# Mutating a nanobody against ribonuclease H

Target, ribonuclease H from Salmonella gallinarum: MLKQVEIFTDGSCLGNPGPGGYGAILRYRGHEKTFSEGYTLTTNNRMELMAAIVALEALKEHCEVTLSTDSQYVRQGITQWIHNWKKRGWKTAEKKPVKNVDLWKRLDAALGQHQIKWVWVKGHAGHPENERCDELARAAAMNPTQEDSGYQAEA

Starting nanobody, numbered sequentially: EVQLVESGGGLVQPGRSLTLSCAASGSTFDKDIFGWYRQAPGKQRELVAAIFREQTYYADSVKGRFTISRDNAKNSIYLQMNSLRPEDTALYYCAREEYFGTRRIYWGQGTQVTVSS

The predicted pose of the binder on its target:
Amino acid sequence: MLKQVEIFTDGSCLGNPGPGGYGAILRYRGHEKTFSEGYTLTTNNRMELMAAIVALEALKEHCEVTLSTDSQYVRQGITQWIHNWKKRGWKTAEKKPVKNVDLWKRLDAALGQHQIKWVWVKGHAGHPENERCDELARAAAMNPTQEDSGYQAEA
Amino acid sequence: EVQLVESGGGLVQPGRSLTLSCAASGSTFDKDIFGWYRQAPGKQRELVAAIFREQTYYADSVKGRFTISRDNAKNSIYLQMNSLRPEDTALYYCAREEYFGTRRIYWGQGTQVTVSS
């Protein structure tokens, strides 16, 4: 029987692009672990991806994961785009590099280690854990200490 | 609905000070991120300062010279700009990032700051 784990995520970015941060909470049988980091120049979409990636990578065995996010970008990637991206070697239909491909590849690898049940959340009202993740993400964005080396500004 | 009204811009000499004000309305004042952005002619809009509750952020170009603050009783955000330089000349915008939903950023109309002799 697989361990049943809950992950809650959120990202934030000032200016977007600009200083950003993520927040994530991993919960298992009454134990919680939190993840948060701030980046000097990034985007909200990258922070939404990073929140999920970091929490999933912290798992040390195959789990059944309930993963909550309010990111439409993550939702569209998971439900609409990722199958064709993988089929096409991580290129778009126009044969251009997939945007944020570094993080999408990392997320895909992390997801493949587990059985994932996605929860697509609208906002934070009535969701204390997502509210906590938002506060972690916003606080990290206000005091960024890391460089997002994979972020490339558009011309 | 636009809920941000800036004031306090003007023409000042280098080395002088200005205080910008932003009157905000709506029910989530304490949960939103507020920021001041500026846009000089021919340049992209850039973040100058931001405030989230008690936490503040400043761009390197203004650290030590500018101070962002908030007055919760008046639902107002301020930017105290000291030791102004010609390079600070720009249209200054108050911005509010919505706490819930799509995380939309709401912009004021802007107030002009001109630093010149």

All structures and mutation effects here come from computational prediction, not from measurement.

## 1. E97Q+Y99G+T102S

In the binder's CDR3, E97 grazes target C13 and R138, Y99 rests against target D134, and T102 has no lasting contact. The design outperforms the starting sequence in silico and becomes the current lead. Q97 hydrogen-bonds to the target's C13 backbone and, through its own backbone, to R138, while G99 only brushes the surface. Shedding charge and bulk near an acidic region may help, though the contributions cannot be separated.

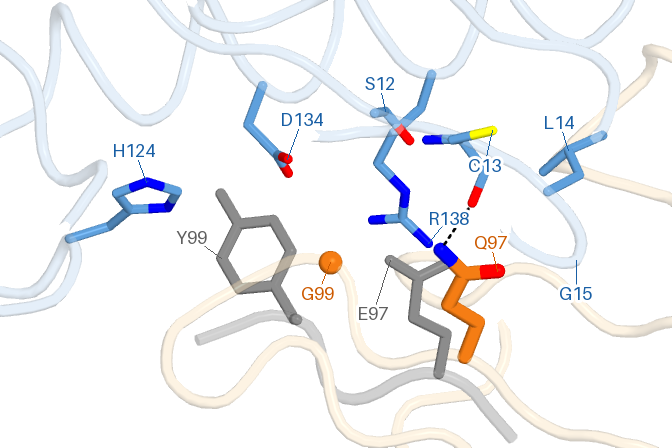
E97Q and Y99G near target C13, D134 and R138, with old side chains gray, new ones orange and target residues blue. In every panel, a dashed line is a polar contact in that particular model; the text counts only contacts that most of the models share.

## 2. A50F+Q55F

Both CDR2 residues touch target M142, and Q55 also hydrogen-bonds to the target's A139 backbone. Predicted binding is far weaker than for the current lead. F50 reaches target L14, but F55 lacks the hydrogen bond, and framework Y37 and L47 lose packing against target G15 and L14. The added rings may crowd their neighbors off the surface.

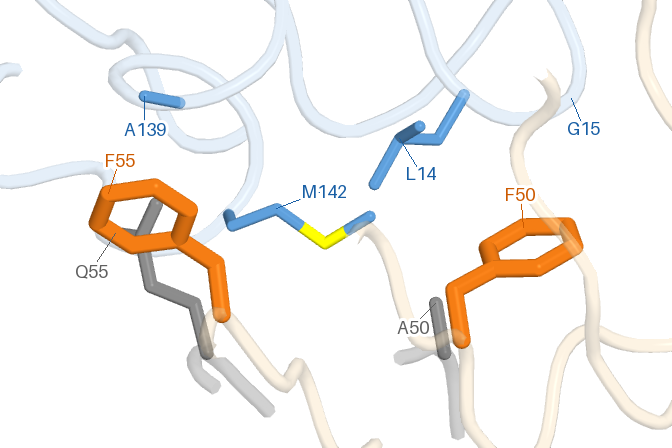
A50F and Q55F with target L14, A139 and M142.

## 3. K31E+Q55W+R103N

The backbone of CDR1's K31 bonds to target R138, and Q55 meets target A139 and M142. CDR3's R103 forms salt bridges with target D10, E48 and D70. This combination ranks worse. E31 pairs with target R138 and W55 leans on it, but N103 trades the acidic cluster for target N16. The pose shifts and binder Y37 leaves target G15, losses that probably outweigh the gains.

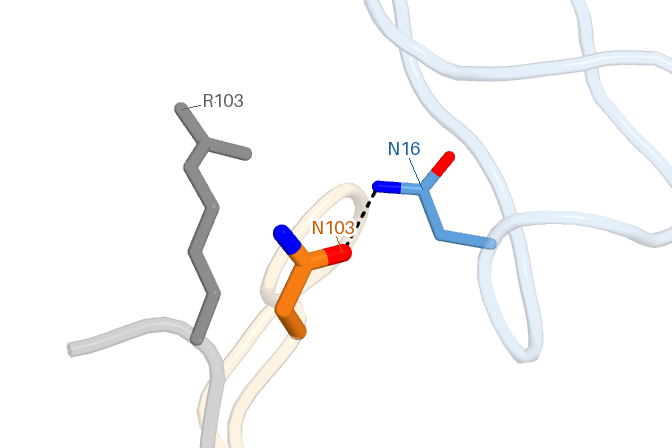
R103N beside target N16, with the old binder overlaid on the new pose.

## 4. R53G+Q55L+R103K

CDR2's R53 pairs with target E135, Q55 bonds to target A139, and R103 occupies the acidic cluster. The ranking hardly moves, so the current lead stays. In a shifted pose, G53 loses contact, L55 lies against target M142, and K103 only skims target N16 and N45. New contacts from binder Q97 to target L14 and G15 may offset the missing salt bridges.

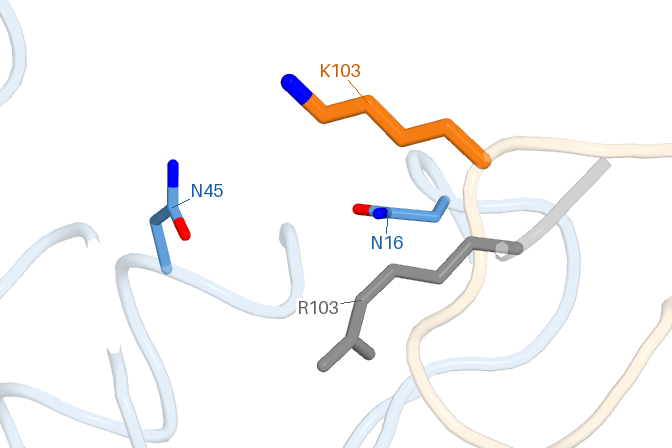
R103K near target N16 and N45, with the old binder overlaid on the new pose.

## 5. A50F+T56I+G99R

A50 sits against target M142, which CDR2's T56 just reaches, and G99 grazes target D134 and R138. The design comes out far behind in the prediction. F50 presses on target L14 and G15, binder Y37 loses its bond to G15, and I56 adds little. R99 pairs with target D134 but approaches the positive R138. Crowding and repulsion are both plausible.

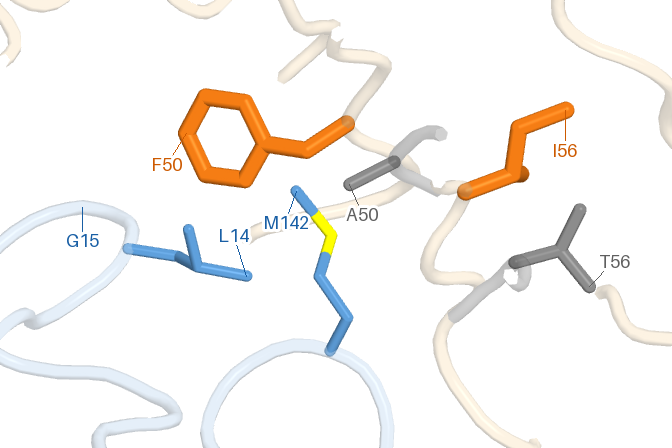
A50F and T56I with target L14, G15 and M142.

## 6. I33W+Y57L+G99Y

CDR1's I33 touches target L14 and R138, CDR2's Y57 covers target P19, M142 and P144, and G99 makes only glancing contact. The result underperforms in silico. W33 spreads to target S12, C13, A141 and M142, L57 keeps the tyrosine's partners, and Y99 bonds to target E135. However, binder K31, Y37 and L47 each lose an existing contact, suggesting that the larger rings disturb the fit.

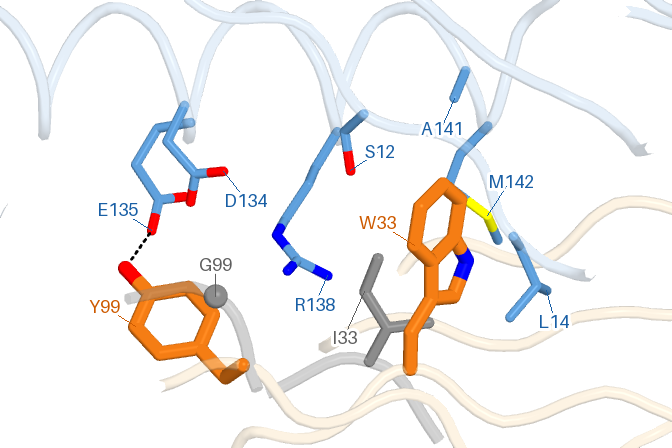
I33W and G99Y among target L14, E135, R138 and M142.

## 7. K31D+I33W+R53N

K31 and I33 both meet target R138, while R53 pairs with target E135. This design ranks far worse. D31 keeps the backbone bond and W33 again spreads widely, but N53 loses the salt bridge. Framework Y37 and L47 come away from target G15 and P19, possibly because of the tryptophan's bulk.

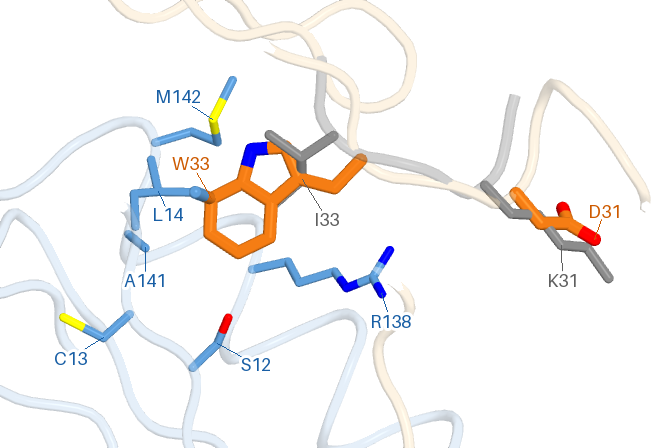
I33W and K31D near target L14, R138 and M142.

## 8. F52Y+F100S+R103K

CDR2's F52 lies over target R138, A139 and M142, CDR3's F100 touches target H124 and E131, and R103 engages the acidic cluster. The design comes out slightly ahead in the prediction and becomes the current lead. Y52 keeps the same packing, K103 retains the salt bridges and a bond to the target's G11 backbone, and S100 makes little contact. The ring at 100 seems dispensable, but the contacts do not explain the gain.

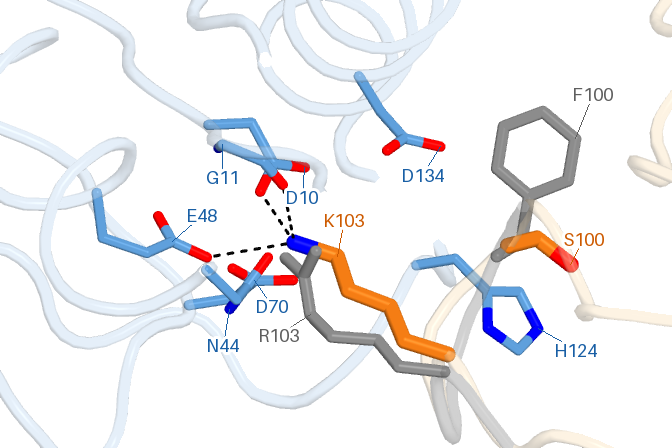
R103K and F100S with target D10, E48, D70 and H124.

## 9. I33E+G99H

I33 rests on target L14 and R138, and G99 skims target D134 and R138. Predicted binding is essentially unchanged, and neither mutation is kept. E33 forms a salt bridge with target R138, and H99 bonds to target E131. These gains may be canceled by the loss of Q55's hydrogen bond and of K103's bridge to target D70.

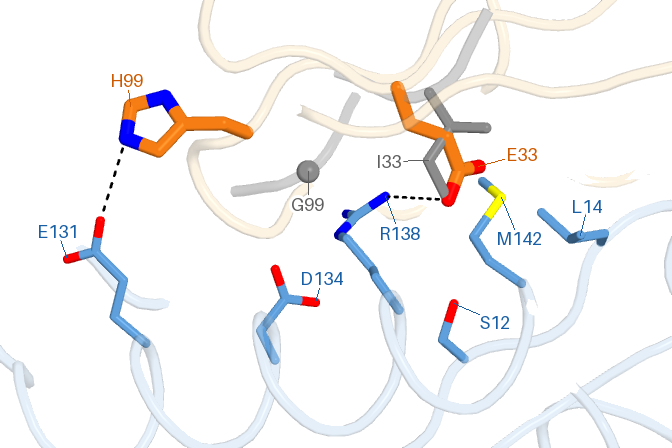
I33E and G99H near target E131, R138 and M142.

## 10. I51L+K103H

CDR2's I51 scarcely reaches target M142, whereas K103 bridges target D10, E48 and D70. The design ranks level with the current lead, which stays. L51 remains peripheral, and H103 gives up the salt bridges to bond with target N44. Binder Q97 gains bonds to the target backbone at C13 and G15, which may compensate.

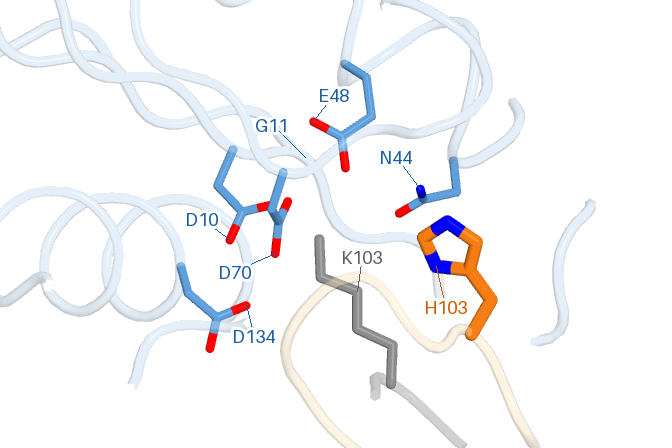
K103H with target D10, N44, E48 and D70.

## 11. Q97I+G99R

In the current lead, Q97 lightly touches target S12, C13 and L14, and G99 lies near target D134 and R138. The mutant is predicted to bind more weakly. I97 meets target L14, and R99 engages target E131 and H124, but binder Y37 loses target G15 and K103 loses target E48. The new contacts apparently fail to repay the old.

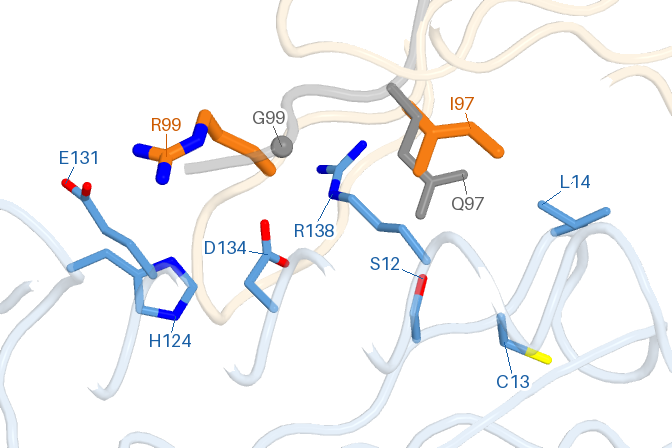
Q97I and G99R near target L14, H124 and E131.

## 12. I33M+A50L+I51Y

I33 contacts target L14 and R138, while A50 and, faintly, I51 touch target M142. This design underperforms by a wide margin in silico. M33 and L50 both press against target L14 and M142, and Y51 stays marginal. Binder L47 loses target L14 and Q55 loses target A139, suggesting an overfilled hydrophobic patch.

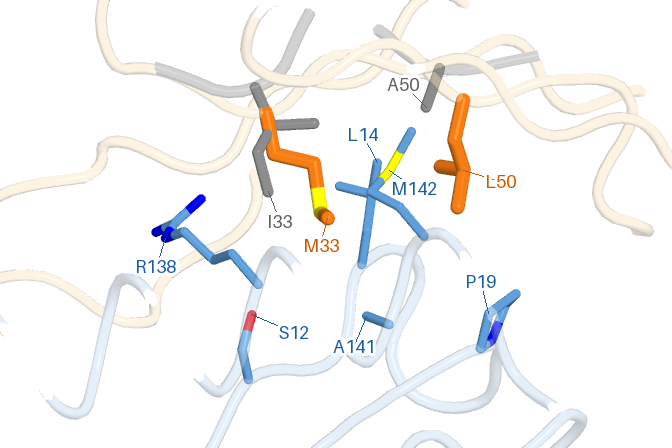
I33M and A50L with target L14, P19 and M142.

## 13. Q55L+G101P

Q55 lies against target A139 and M142, bonding to the former, and CDR3's G101 makes a backbone bond to target H124. The design is predicted to bind more tightly and becomes the current lead. L55 keeps the packing, P101 settles against target G123 and H124, and binder S100 gains bonds to target D10 and D134. Leucine suits its nonpolar partners and proline may stiffen the loop, though neither is tested alone.

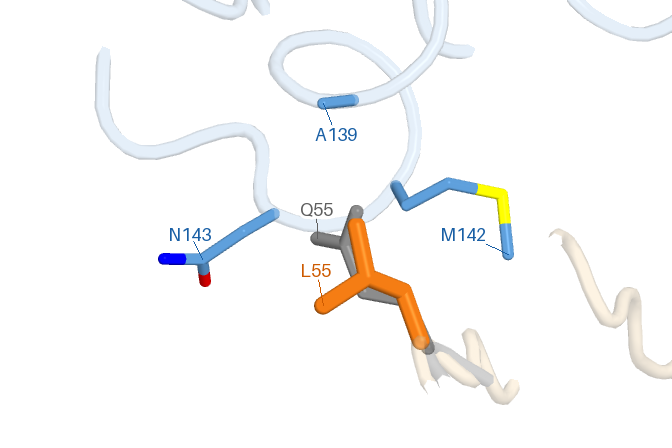
Q55L beside target A139, M142 and N143.

## 14. Y52E+L55I+S100R

Y52 covers target R138, A139 and M142, L55 shares the latter two, and S100 bonds to target D10, D70 and D134. The mutant ranks far worse. E52 pairs with target R138 and R100 with target D10 and D70, but the aromatic packing disappears and I55 reaches only target M142. Salt bridges, which carry a desolvation cost, probably cannot replace that nonpolar cover.

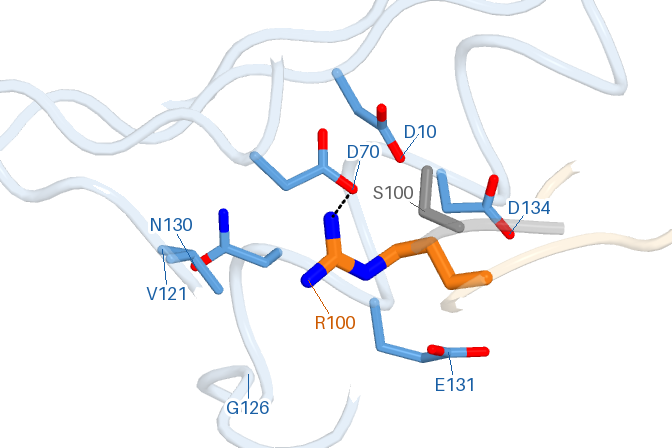
S100R among target D10, D70, N130 and D134.

## 15. Y52F+G99Y+S100Y

Y52 lies on the target helix around R138, G99 brushes that helix, and S100 bonds to target D10 and D70. The design falls behind in the prediction. F52 loses target A139, Y99 bonds to target E131 and E135, and Y100 replaces serine's hydrogen bonds with broad packing. Covering carboxylates without bonding to them is likely unfavorable.

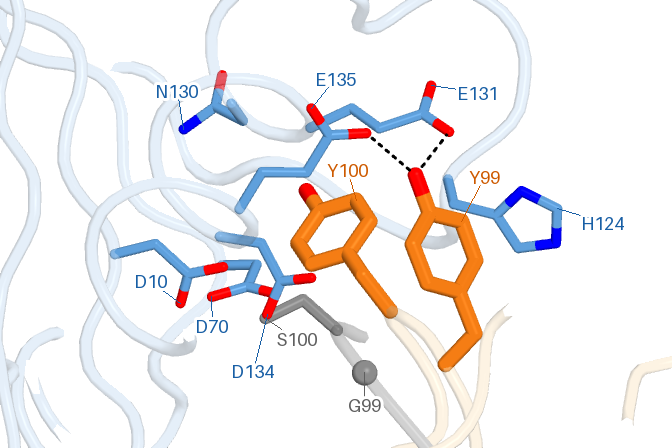
G99Y and S100Y with target D10, D70, E131 and E135.

## 16. F29S+F34Y+R53G

CDR1's F29 and F34 have no persistent target contact, while R53 pairs with target E135. The design ranks slightly better and becomes the current lead. None of the new residues holds a target contact. Binder K103 regains target D70 but loses its bond to target G11, leaving the small gain without a clear explanation.

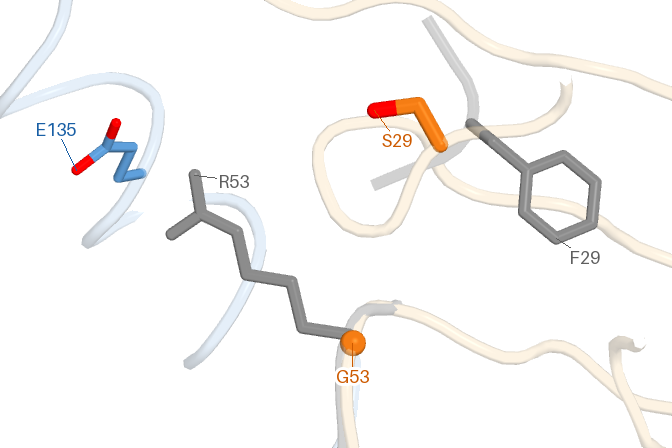
R53G and F29S, shown with target E135.

## 17. I51M+Q97H+S100R

I51 grazes target M142, Q97 bonds to target C13, and S100 bonds to target D10 and D134. The prediction is about even, and the current lead stays. M51 remains marginal, H97 meets target L14 and R138, and R100 pairs with target D70. Arginine is tolerated here, which suggests that design 14 suffers mainly from its CDR2 mutations.

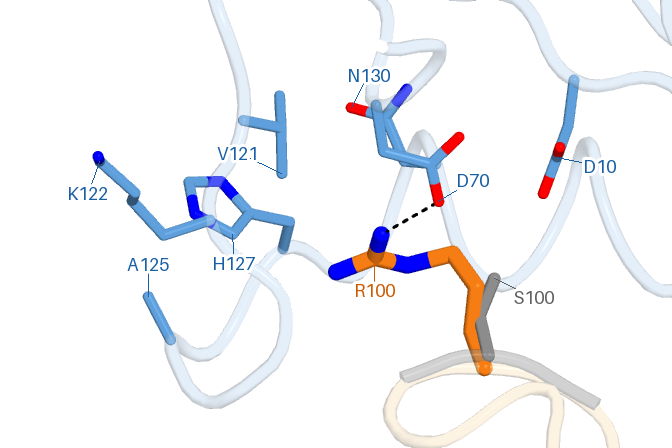
S100R near target D10, D70 and N130.

## 18. A50W+L55S

A50 and L55 both rest against target M142, with L55 also covering target A139. Predicted binding is far weaker. No reliable pose emerges, so new contacts cannot be assigned. Tryptophan may overfill position 50, while serine offers little nonpolar surface at 55.

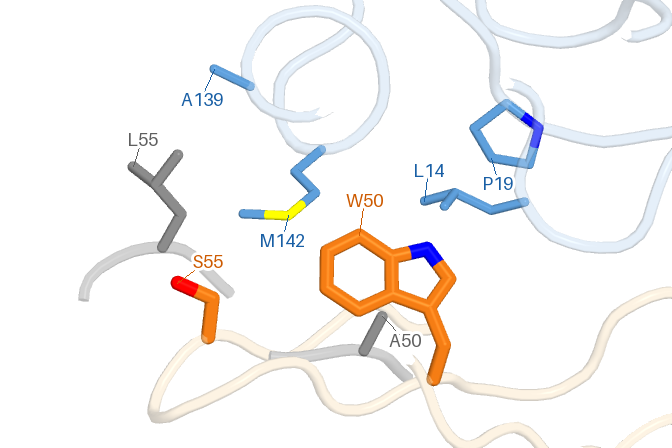
A50W and L55S with target L14, P19, A139 and M142.

## What the predictions favor

Design 16 is the best overall and ranks far better than the start. It carries F29S+F34Y+F52Y+R53G+Q55L+E97Q+Y99G+F100S+G101P+T102S+R103K.

Final sequence: EVQLVESGGGLVQPGRSLTLSCAASGSTSDKDIYGWYRQAPGKQRELVAAIYGELTYYADSVKGRFTISRDNAKNSIYLQMNSLRPEDTALYYCARQEGSPSKRIYWGQGTQVTVSS

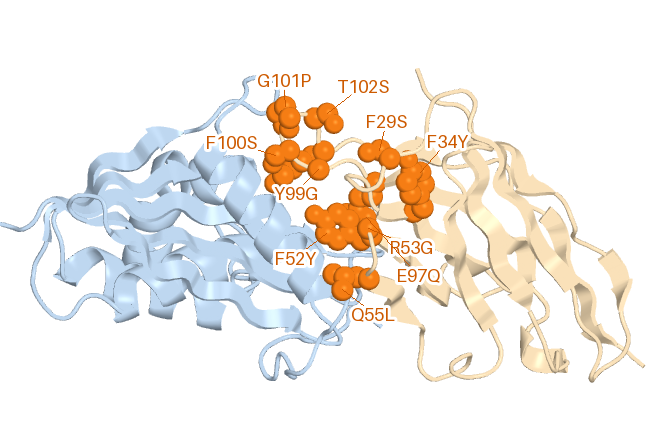
The final complex, with the target pale blue, the binder pale orange and mutated side chains as orange spheres.

The predictions favor a close nonpolar fit over target L14, P19, A139 and M142. The binder supplies it with medium aliphatic side chains at 33, 47 and 55, aromatic rings at 52 and 57, and a small alanine at 50. Binder Y37 and Q97 add hydrogen bonds to the target backbone at G15 and C13.

Around the target's acidic cluster, the favored CDR3 has glycine at 99, a small hydrogen-bonding residue at 100, proline at 101 and lysine at 103. Arginine at 100 and histidine at 103 also appear tolerated, and the salt bridge from binder position 53 seems dispensable.

The main thing to avoid is excess bulk. Every design that enlarges binder A50 ranks far worse, and those introducing tryptophan or methionine at 33, arginine or tyrosine at 99, or glutamate at 52 also fall behind. These mutations always come with others, so individual blame is uncertain, but extra contacts seldom improve the prediction when they displace existing packing.